# A nanobody against the probable enoyl-CoA hydratase EchA17

A phenylalanine projects from a helix near the C-terminus of EchA17, a probable enoyl-CoA hydratase from Actinomycetes. Together with neighboring isoleucines and serines, it forms one side of the site examined here. A glycine-containing loop and its flanking helices form the other. The binder is a nanobody of 117 residues, numbered sequentially along the chain and not by an antibody scheme.

Target sequence: MTNETSLAVLVENRGHVAVITINRPEARNAVNSAVADGLGIALEEADQNPEIRAIVLTGSGDRSFCAGADLKAIASGEGISPTDPAHQKWGFAGVVSHSISTPVIAAVNGTALGGGTEIVLASDLAIAAERATFGLPEVKRGLIAGAGGAFRIVDALPKKVGMEILLTGRAISATHAAELGLINRVVPDADVVDAAIELAEEIAANAPLAVQASKRLARGIFDGGVPSEDAQWAANTKEIISVFSSKDAQEGPRAFAEKRAPKWRAQ

Starting nanobody: QVQLVESGGGLVQSGDSLRLSCTASGRDSKEYLMGWYRQAPGKRRELVADITYKGNTNYADSVKGRFTISRDNTKDTVYLQMNSLKPEDTAVYYCNAFDARYFAAYWGKGTQVTVSS

Structure prediction before any mutation:
């Protein structure tokens, strides 16, 4: 199956469970357009397949779940959402605005930063390796968590904790994330995918239509969207346009690439 | 959807100037990061210059001082003024728009620039 030109996203069906793997370990599983196309299609196909009752989403390798947006891809003019215009509505990584009825469990095998944490926030459940960390470091780069993190993190965590993550860019440990309810539990590093599959199998043993209806009600999914988030996405759009146009948004990534401290101008 | 249409390419002699234009169609094109990339045969596509909606510019080192990017937000058009052209500037030049709201990129079909010695 696998050859020297590996796919950016791997899909393996195990009975009623689809296991979807971000497969760019050399880039810490950062999202480029190939990952966004692959994840978006994998989620959609799993959701439309009546034999699939739960999805496990994980990263390849033992270091990272997803490091967020691929900065090299962005620098080359590449997008980090699906390339097909019909699929761009799925948003960052093909995930964060992709409303499907099939439950998604994030098997967080390692670091989940920026867009990586945003993918976890878009998932319904999460099991993390002990080594995993979570964070939204965008403010350190002159940016914001524009793929839903800014408004979803404060719903997933106590308000002051979510604000601290957003405003400092500080990461939190898997243990602390579990204590605060960002994720369901922590398991030994080697067990994370198997534990996520076991949870997916427990979900898959229940009545599929009732599971899917329960998810739609809990997430506010209606006619393929989430109307309760419309105002938050509209505000997000205004803020990301303003911030992305700033000189600081150019300085942050440049300073990072040059391995130096950024010089903020508040412009 | 956004469509990007380039114009202004052609064959010129070393030392000449060309002006490329790229017009975006779409209701919200005014808010994009707009730019020019180029690709010579056998080489990877590389950034030439980009410009934010507010006019902040960025240039590749190889073109600084010779090329100028500008935009007219009333016409949804971005321009690349290319002065002192060299044979190594020969490439297909692509217009690019990046929509930070959806993290989406759009590309034009490209326009050939050929600089003879």
């Amino acid at each position: 199956m696998t050859n020297e030109t590996s796919l950016a996203v791997l899909v393996e069906n195990r009975g009623h469970v689809a296991v979807i793997t971000i497969n760019r370990p050399e880039a810490r599983n950062a999202v480029n357009s190939a990952v966004a196309d692959g994840l978006g299609i994998a989620l959609e196909e799993a959701d439309q397949n009546p034999e699939i009752r739960a999805i496990v989403l994980t990263g390849s390798g033992d270091r990272s779940f997803c490091a967020g947006a691929d900065l090299k891809a962005i620098a080359s003019g590449e997008g980090i959402s699906p390339t097909d215009p019909a699929h761009q509505k799925w948003g960052f990584a093909g995930v964060v605005s992709h409303s499907i009825s099939t439950p998604v469990i994030a098997a967080v095998n390692g670091t989940a930063l920026g867009g990586g944490t945003e993918i976890v926030l878009a998932s319904d459940l999460a099991i993390a390796a002990e080594r995993a960390t979570f964070g939204l470091p965008e403010v350190k780069r002159g940016l914001i968590a524009g793929a839903g993190g800014a408004f979803r993190i404060v719903d997933a965590l106590p308000k002051k904790v979510g604000m601290e993550i957003l405003l400092t860019g500080r990461a939190i440990s898997a243990t602390h994330a579990a204590e605060l309810g960002l994720i369901n539990r922590v398991v030994p590093d080697a067990d994370v995918v198997d534990a996520a599959i076991e949870l997916a199998e427990e979900i898959a043993a229940n009545a599929p239509l009732a599971v899917q209806a329960s998810k739609r009600l809990a997430r506010g999914i209606f006619d393929g969207g989430v109307p309760s988030e419309d105002a938050q996405w509209a505000a997000n759009t205004k803020e990301i346009i303003s911030v992305f146009s700033s000189k600081d948004a150019q300085e942050g990534p440049r300073a990072f690439a040059e391995k130096r401290a950024p010089k903020w101008r508040a412009q | 959807q956004v469509q990007l249409v380039e114009s202004g390419g052609g064959l010129v002699q070393s030392g000449d100037s060309l002006r490329l234009s790229c017009t975006a169609s779409g209701r919200d094109s005014k808010e994009y990061l707009m730019g020019w990339y180029r690709q010579a045969p056998g080489k990877r596509r590389e950034l030439v210059a980009d410009i934010t909606y507010k006019g902040n510019t960025n240039y590749a080192d190889s073109v600084k001082g010779r090329f100028t990017i500008s935009r007219d937000n009333t016409k949804d058009t971005v321009y690349l003024q290319m002065n002192s052209l060299k044979p190594e500037d020969t490439a297909v030049y692509y217009c690019n728009a990046f929509d930070a709201r959806y993290f989406a990129a759009y590309w034009g079909k490209g326009t050939q620039v050929t600089v003879s010695s």

Every structure and every verdict on binding here comes from computation, not from experiment.

In the starting model, the nanobody's CDR1 and CDR2 lie against the target helix bearing I241, F244 and S245. CDR3 reaches both that helix and the target loop from G77 to S81, while framework residues Y37 and W107 rest against the target's G77. A script chooses the mutations, and each variant is compared with the working design, the best found up to that point.

## 1. F103L

For binding to the target, F103L is predicted to be harmful. The binder's F103, in CDR3, hydrogen-bonds through its backbone to the target's I80 and S81, while its ring lies against I80, F92, G146 and A147. Leucine preserves the backbone bonds and still touches I80 and F92, but it no longer reaches G146 or A147.

Glycine and alanine leave room for a flat ring to approach the main chain, and the shorter, branched leucine probably leaves that space unfilled. The working design keeps F103.

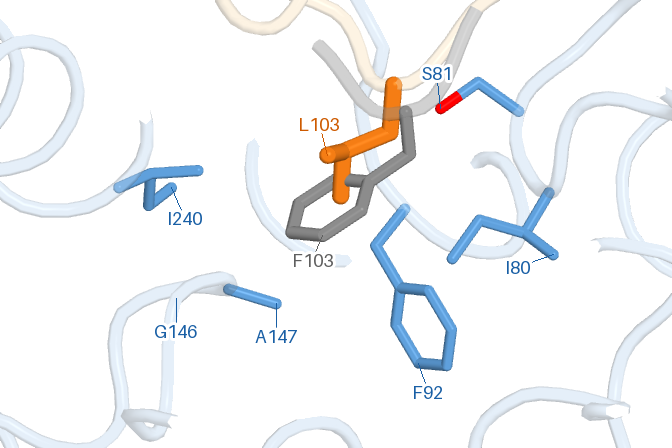
F103L, with the old side chain in gray, the new one in orange and target residues I80, S81, F92, G146, A147 and I240 in blue. The close-ups each come from a single predicted structure, whose polar contacts are dashed; the text goes by what most predictions agree on, which may be fewer bonds.

## 2. K54I

In the computational screen, K54I is predicted to strengthen binding. Lysine and isoleucine at this CDR2 position both rest against the target's S245, so the local contacts do not explain the gain. The visible difference lies elsewhere, in a new salt bridge between the binder's D61 and the target's R254. This may reflect a small shift in how the nanobody sits. K54I enters the working design.

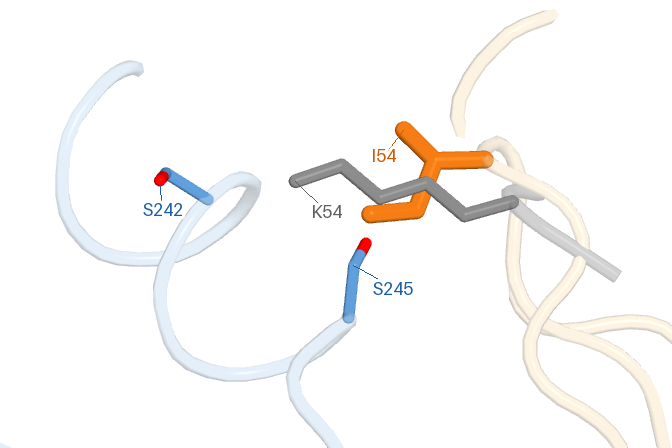
K54I beside the target's S242 and S245.

## 3. F103H

Modelling F103H suggests poorer binding to the target. Histidine retains the backbone bond and side-chain contact with the target's I80 but loses S81, F92, G146 and A147. Farther away, the binder's T52 loses a hydrogen bond to the backbone of target S245, and the binder's K64 moves away from the like-charged target R254.

Histidine is aromatic, but it is smaller and more polar than phenylalanine. Taken with the leucine result, this suggests that the pocket needs both size and nonpolar character. F103 stays.

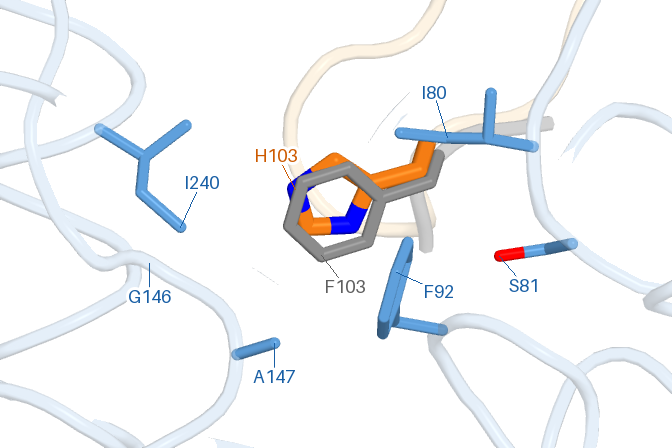
F103H among the target's I80, S81, F92, G146, A147 and I240.

## 4. K30T

K30T likely leaves complex formation unaffected, according to the model. Neither lysine nor threonine at this CDR1 position makes a lasting contact with the target, so the exchange of a long, charged side chain for a short, neutral one has little to act on. The working design retains K30.

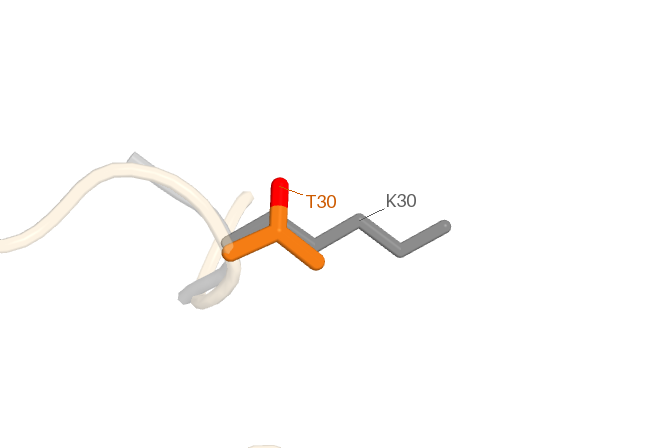
K30T, with no target residue near enough to be drawn.

## 5. E31F

Here is the call for E31F: predicted binding is up. The binder's E31, in CDR1, lies against the target's I241, yet the phenylalanine that replaces it only grazes that residue. Its neighbors take over, with the binder's K30 now meeting I241 and Y32 settling against I240 and I241.

The benefit therefore seems indirect, perhaps from reseating CDR1 and removing a carboxylate from beside a nonpolar patch. It comes despite the loss of the D61 salt bridge to target R254 and of the contact between binder F98 and target F244. The binder's K64 also leaves the vicinity of R254, which may ease repulsion. E31F joins K54I in the working design.

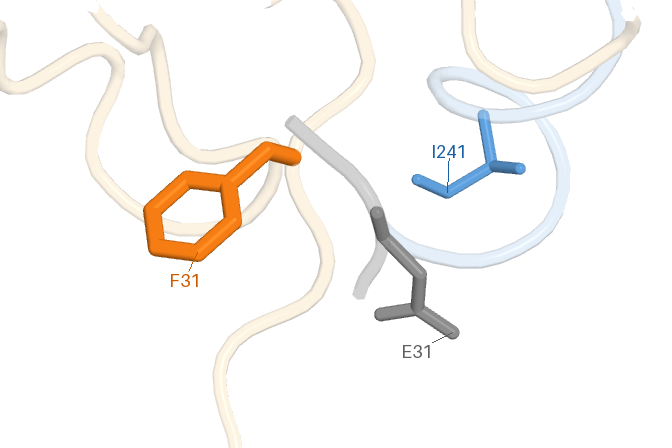
E31F near the target's I241.

## 6. K30T, I54K and F98R

For binding to the target, the combination of K30T, I54K and F98R is predicted to be beneficial. T30 touches the target's I241 as lysine did. The restored K54 keeps the contact with target S245 and also reaches S242, to which it forms a hydrogen bond. In CDR3, F98 had been lying against the target's I74, G77 and E78, and arginine trades that packing for a hydrogen bond to the backbone of I74.

Elsewhere, the binder's A104 and Y106 close against target Q88, while Y32 loses contact with I241 and W107 loses a hydrogen bond to G77. Arginine is well suited to exposed carbonyls near a helix end, but this variant cannot assign the gain to any one mutation. All three are carried forward.

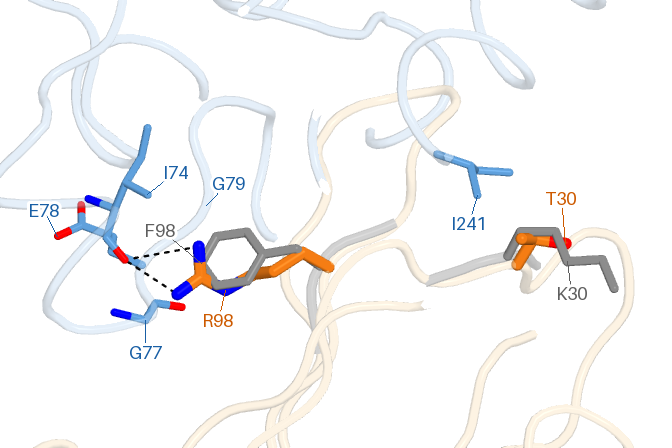
F98R and K30T, with the target's I74, G77, E78, G79 and I241.

## 7. T30K

In the computational screen, T30K is predicted to leave binding unchanged. Both side chains touch the target's I241, presumably through their nonpolar carbons. This reversal suggests that K30T contributed little to the preceding gain. The working design keeps T30.

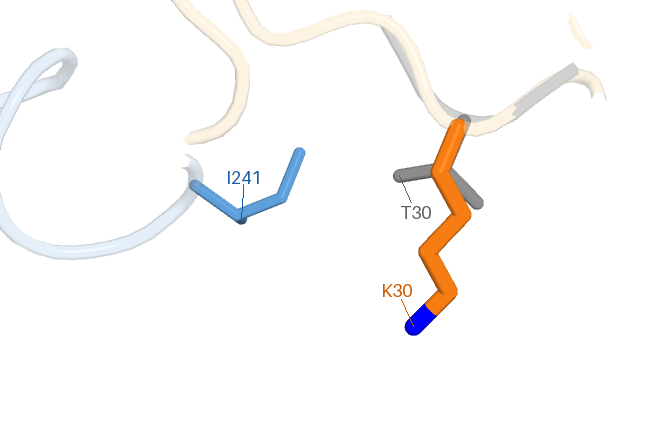
T30K next to the target's I241.

## 8. K54N

Modelling K54N suggests essentially unchanged binding to the target. The shorter asparagine remains against the target's S245 but gives up both the packing and the hydrogen bond with S242. That bond is apparently worth little, as is common where water can serve as an alternative partner. K54 is retained.

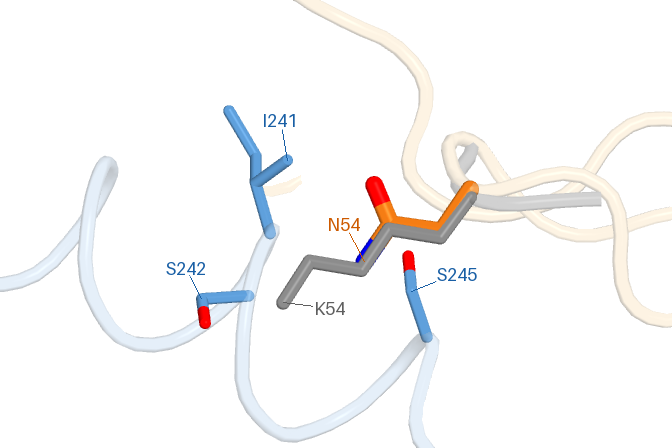
K54N with the target's I241, S242 and S245.

## 9. K54L

K54L is expected to leave complex formation unaffected. Leucine also loses the target's S242, while resting on S245 and bonding to it through the binder's backbone. Charged, polar and nonpolar side chains thus fare alike here in this background, which suggests that the earlier gain from isoleucine depended on its context. The working design is unchanged.

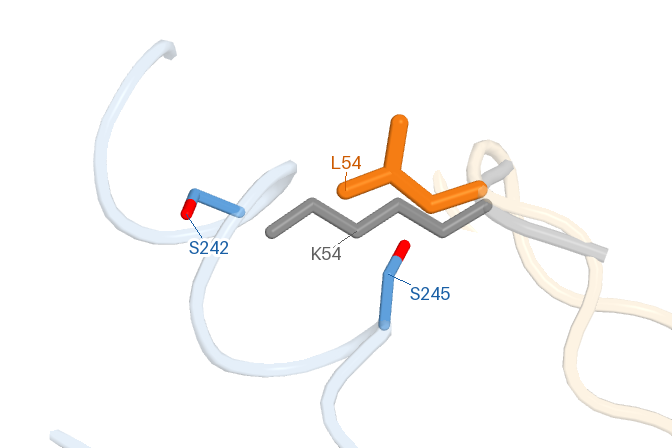
K54L alongside the target's S242 and S245.

## 10. R101Y, Y102H and F103I

Here is the call for R101Y, Y102H and F103I together: predicted binding is down. In CDR3, R101 hydrogen-bonds to the target's S97 and lies against W233, whereas tyrosine only brushes T237. H102 keeps the backbone bond to target S81 and the contacts with K89 and G91, but loses Q88. I103 touches the target's I80 and I240 without reaching G146 and A147.

The adjacent binder residue A104 also lets go of S81 and Q88, while K54 gains a bond to the backbone of target S242. The loss at G146 and A147 echoes the other replacements of F103, although the blame cannot be apportioned. None of these mutations is kept.

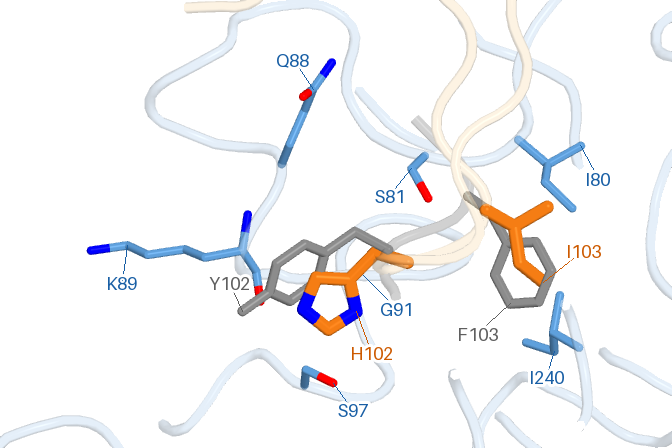
F103I and Y102H, with target residues including I80, S81, Q88, K89, G91 and I240.

## 11. Y32H

For binding to the target, Y32H is predicted to be inconsequential. The binder's Y32, in CDR1, lies against the target's I240 and F244. Histidine keeps both and adds I241, while the binder's T52 loses its bond to the backbone of target S245. A smaller ring seems able to cover this surface adequately. Y32 stays.

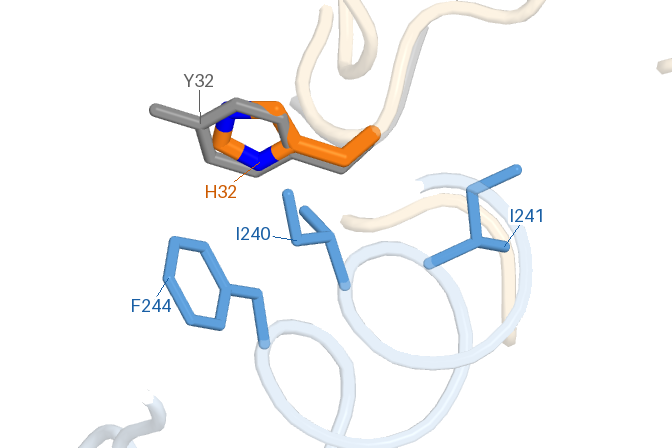
Y32H against the target's I240, I241 and F244.

## 12. Y102H

In the computational screen, Y102H alone is predicted to leave binding unchanged. Histidine preserves the backbone bond to the target's S81 and the packing on Q88 and K89. It loses G91 but gains a hydrogen bond to the backbone of Q88, and the neighboring binder residue R101 slips off target W233.

This tolerance points toward R101Y, F103I or the combination as the cause of the decline in variant 10. The working design retains Y102.

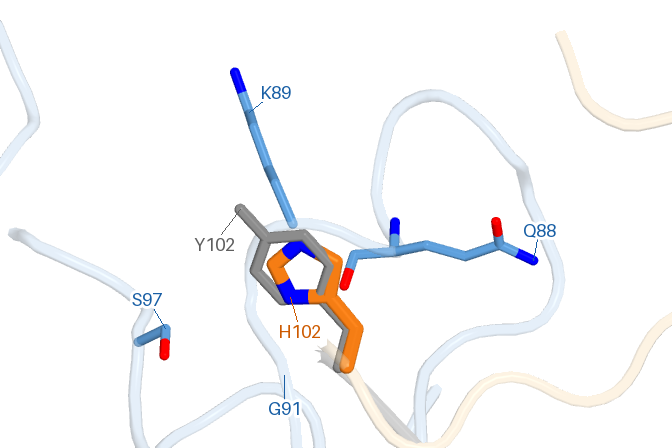
Y102H with the target's Q88, K89, G91 and S97.

## 13. Y32V, N56R and Y102S

Modelling Y32V, N56R and Y102S together suggests much poorer binding to the target. V32 still touches the target's F244 but loses I240. In CDR2, R56 gives up asparagine's hydrogen bond to the backbone of target S245 and brings a positive charge close to target K247. S102 keeps the backbone bond to target S81 and hydrogen-bonds to Q88, but no longer packs against Q88, K89 or G91.

The surrounding interface shifts too. The binder's L33 and T52 meet F244, T52 changes how it bonds to S245, Y53 loses its bond to S245, and A100 leaves I240. Charge repulsion and the removal of two rings are both plausible causes, but neither is isolated. The variant is set aside.

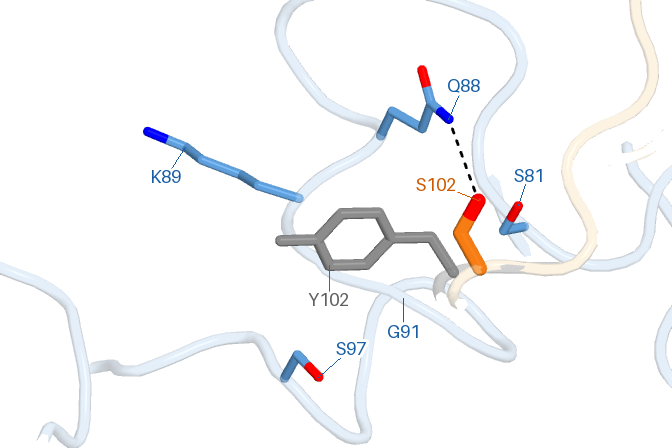
Y102S with the target's S81, Q88, K89, G91 and S97.

## 14. T30Q, Y53W and A105G

T30Q, Y53W and A105G together are expected to leave complex formation unaffected. Q30 touches the target's I241 as threonine does. In CDR2, W53 reproduces tyrosine's contact with I241 and its backbone bond to target S245, so the larger ring finds no new partner. In CDR3, A105 only skims the target's G77, E78, G79 and Q88, and glycine still skims G77 and G79. Apart from a new bond between binder K54 and the backbone of target S242, little changes, and the working design stands.

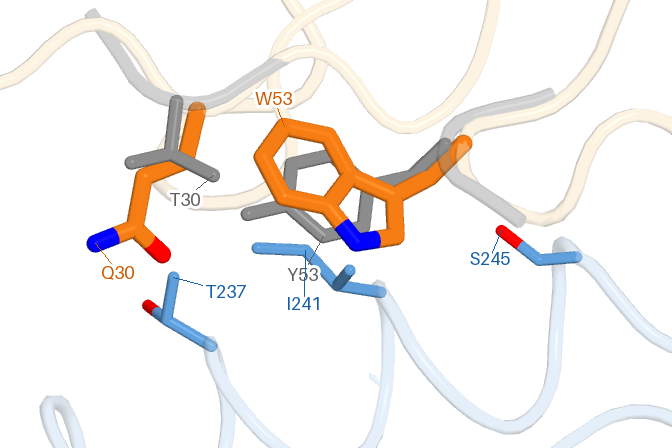
Y53W and T30Q near the target's T237, I241 and S245.

## What the predictions favor at this site

The best design overall is variant 6, which differs from the start by K30T, E31F and F98R. It is predicted to bind far better than the starting nanobody, and its interface is modelled with confidence.

Final nanobody: QVQLVESGGGLVQSGDSLRLSCTASGRDSTFYLMGWYRQAPGKRRELVADITYKGNTNYADSVKGRFTISRDNTKDTVYLQMNSLKPEDTAVYYCNARDARYFAAYWGKGTQVTVSS

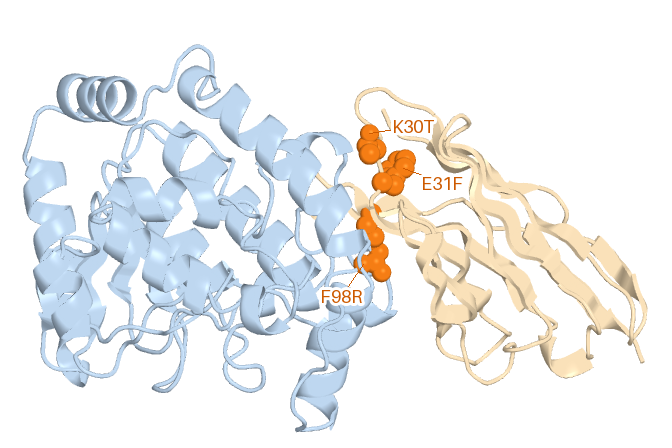
The final complex, with the target in pale blue, the binder in pale orange and the side chains that differ from the start as orange spheres.

The predictions favor a large nonpolar ring at binder position 103, spanning the target's I80, G146 and A147. Leucine and histidine both fall short there, and isoleucine appears only in a poorer variant. Around this anchor, the target's G77 loop and the helix before it offer backbone partners to the binder's Y37, N96 and R98, and target S81 bonds to the CDR3 main chain. R98 and R101, the latter reaching target S97 and W233, belong to the best design, though neither is tested alone.

On the target's I240, I241 and F244 patch, the models prefer phenylalanine to glutamate at binder position 31, apparently because of how its neighbors then sit. Tyrosine or histidine serves at positions 32 and 102, while positions 30 and 54 accept varied side chains. Near target S245 and K247, the neutral hydrogen-bonding N56 is the safer choice. The predictions argue against shrinking F103, and against combining a positive charge beside K247 with small side chains at 32 and 102.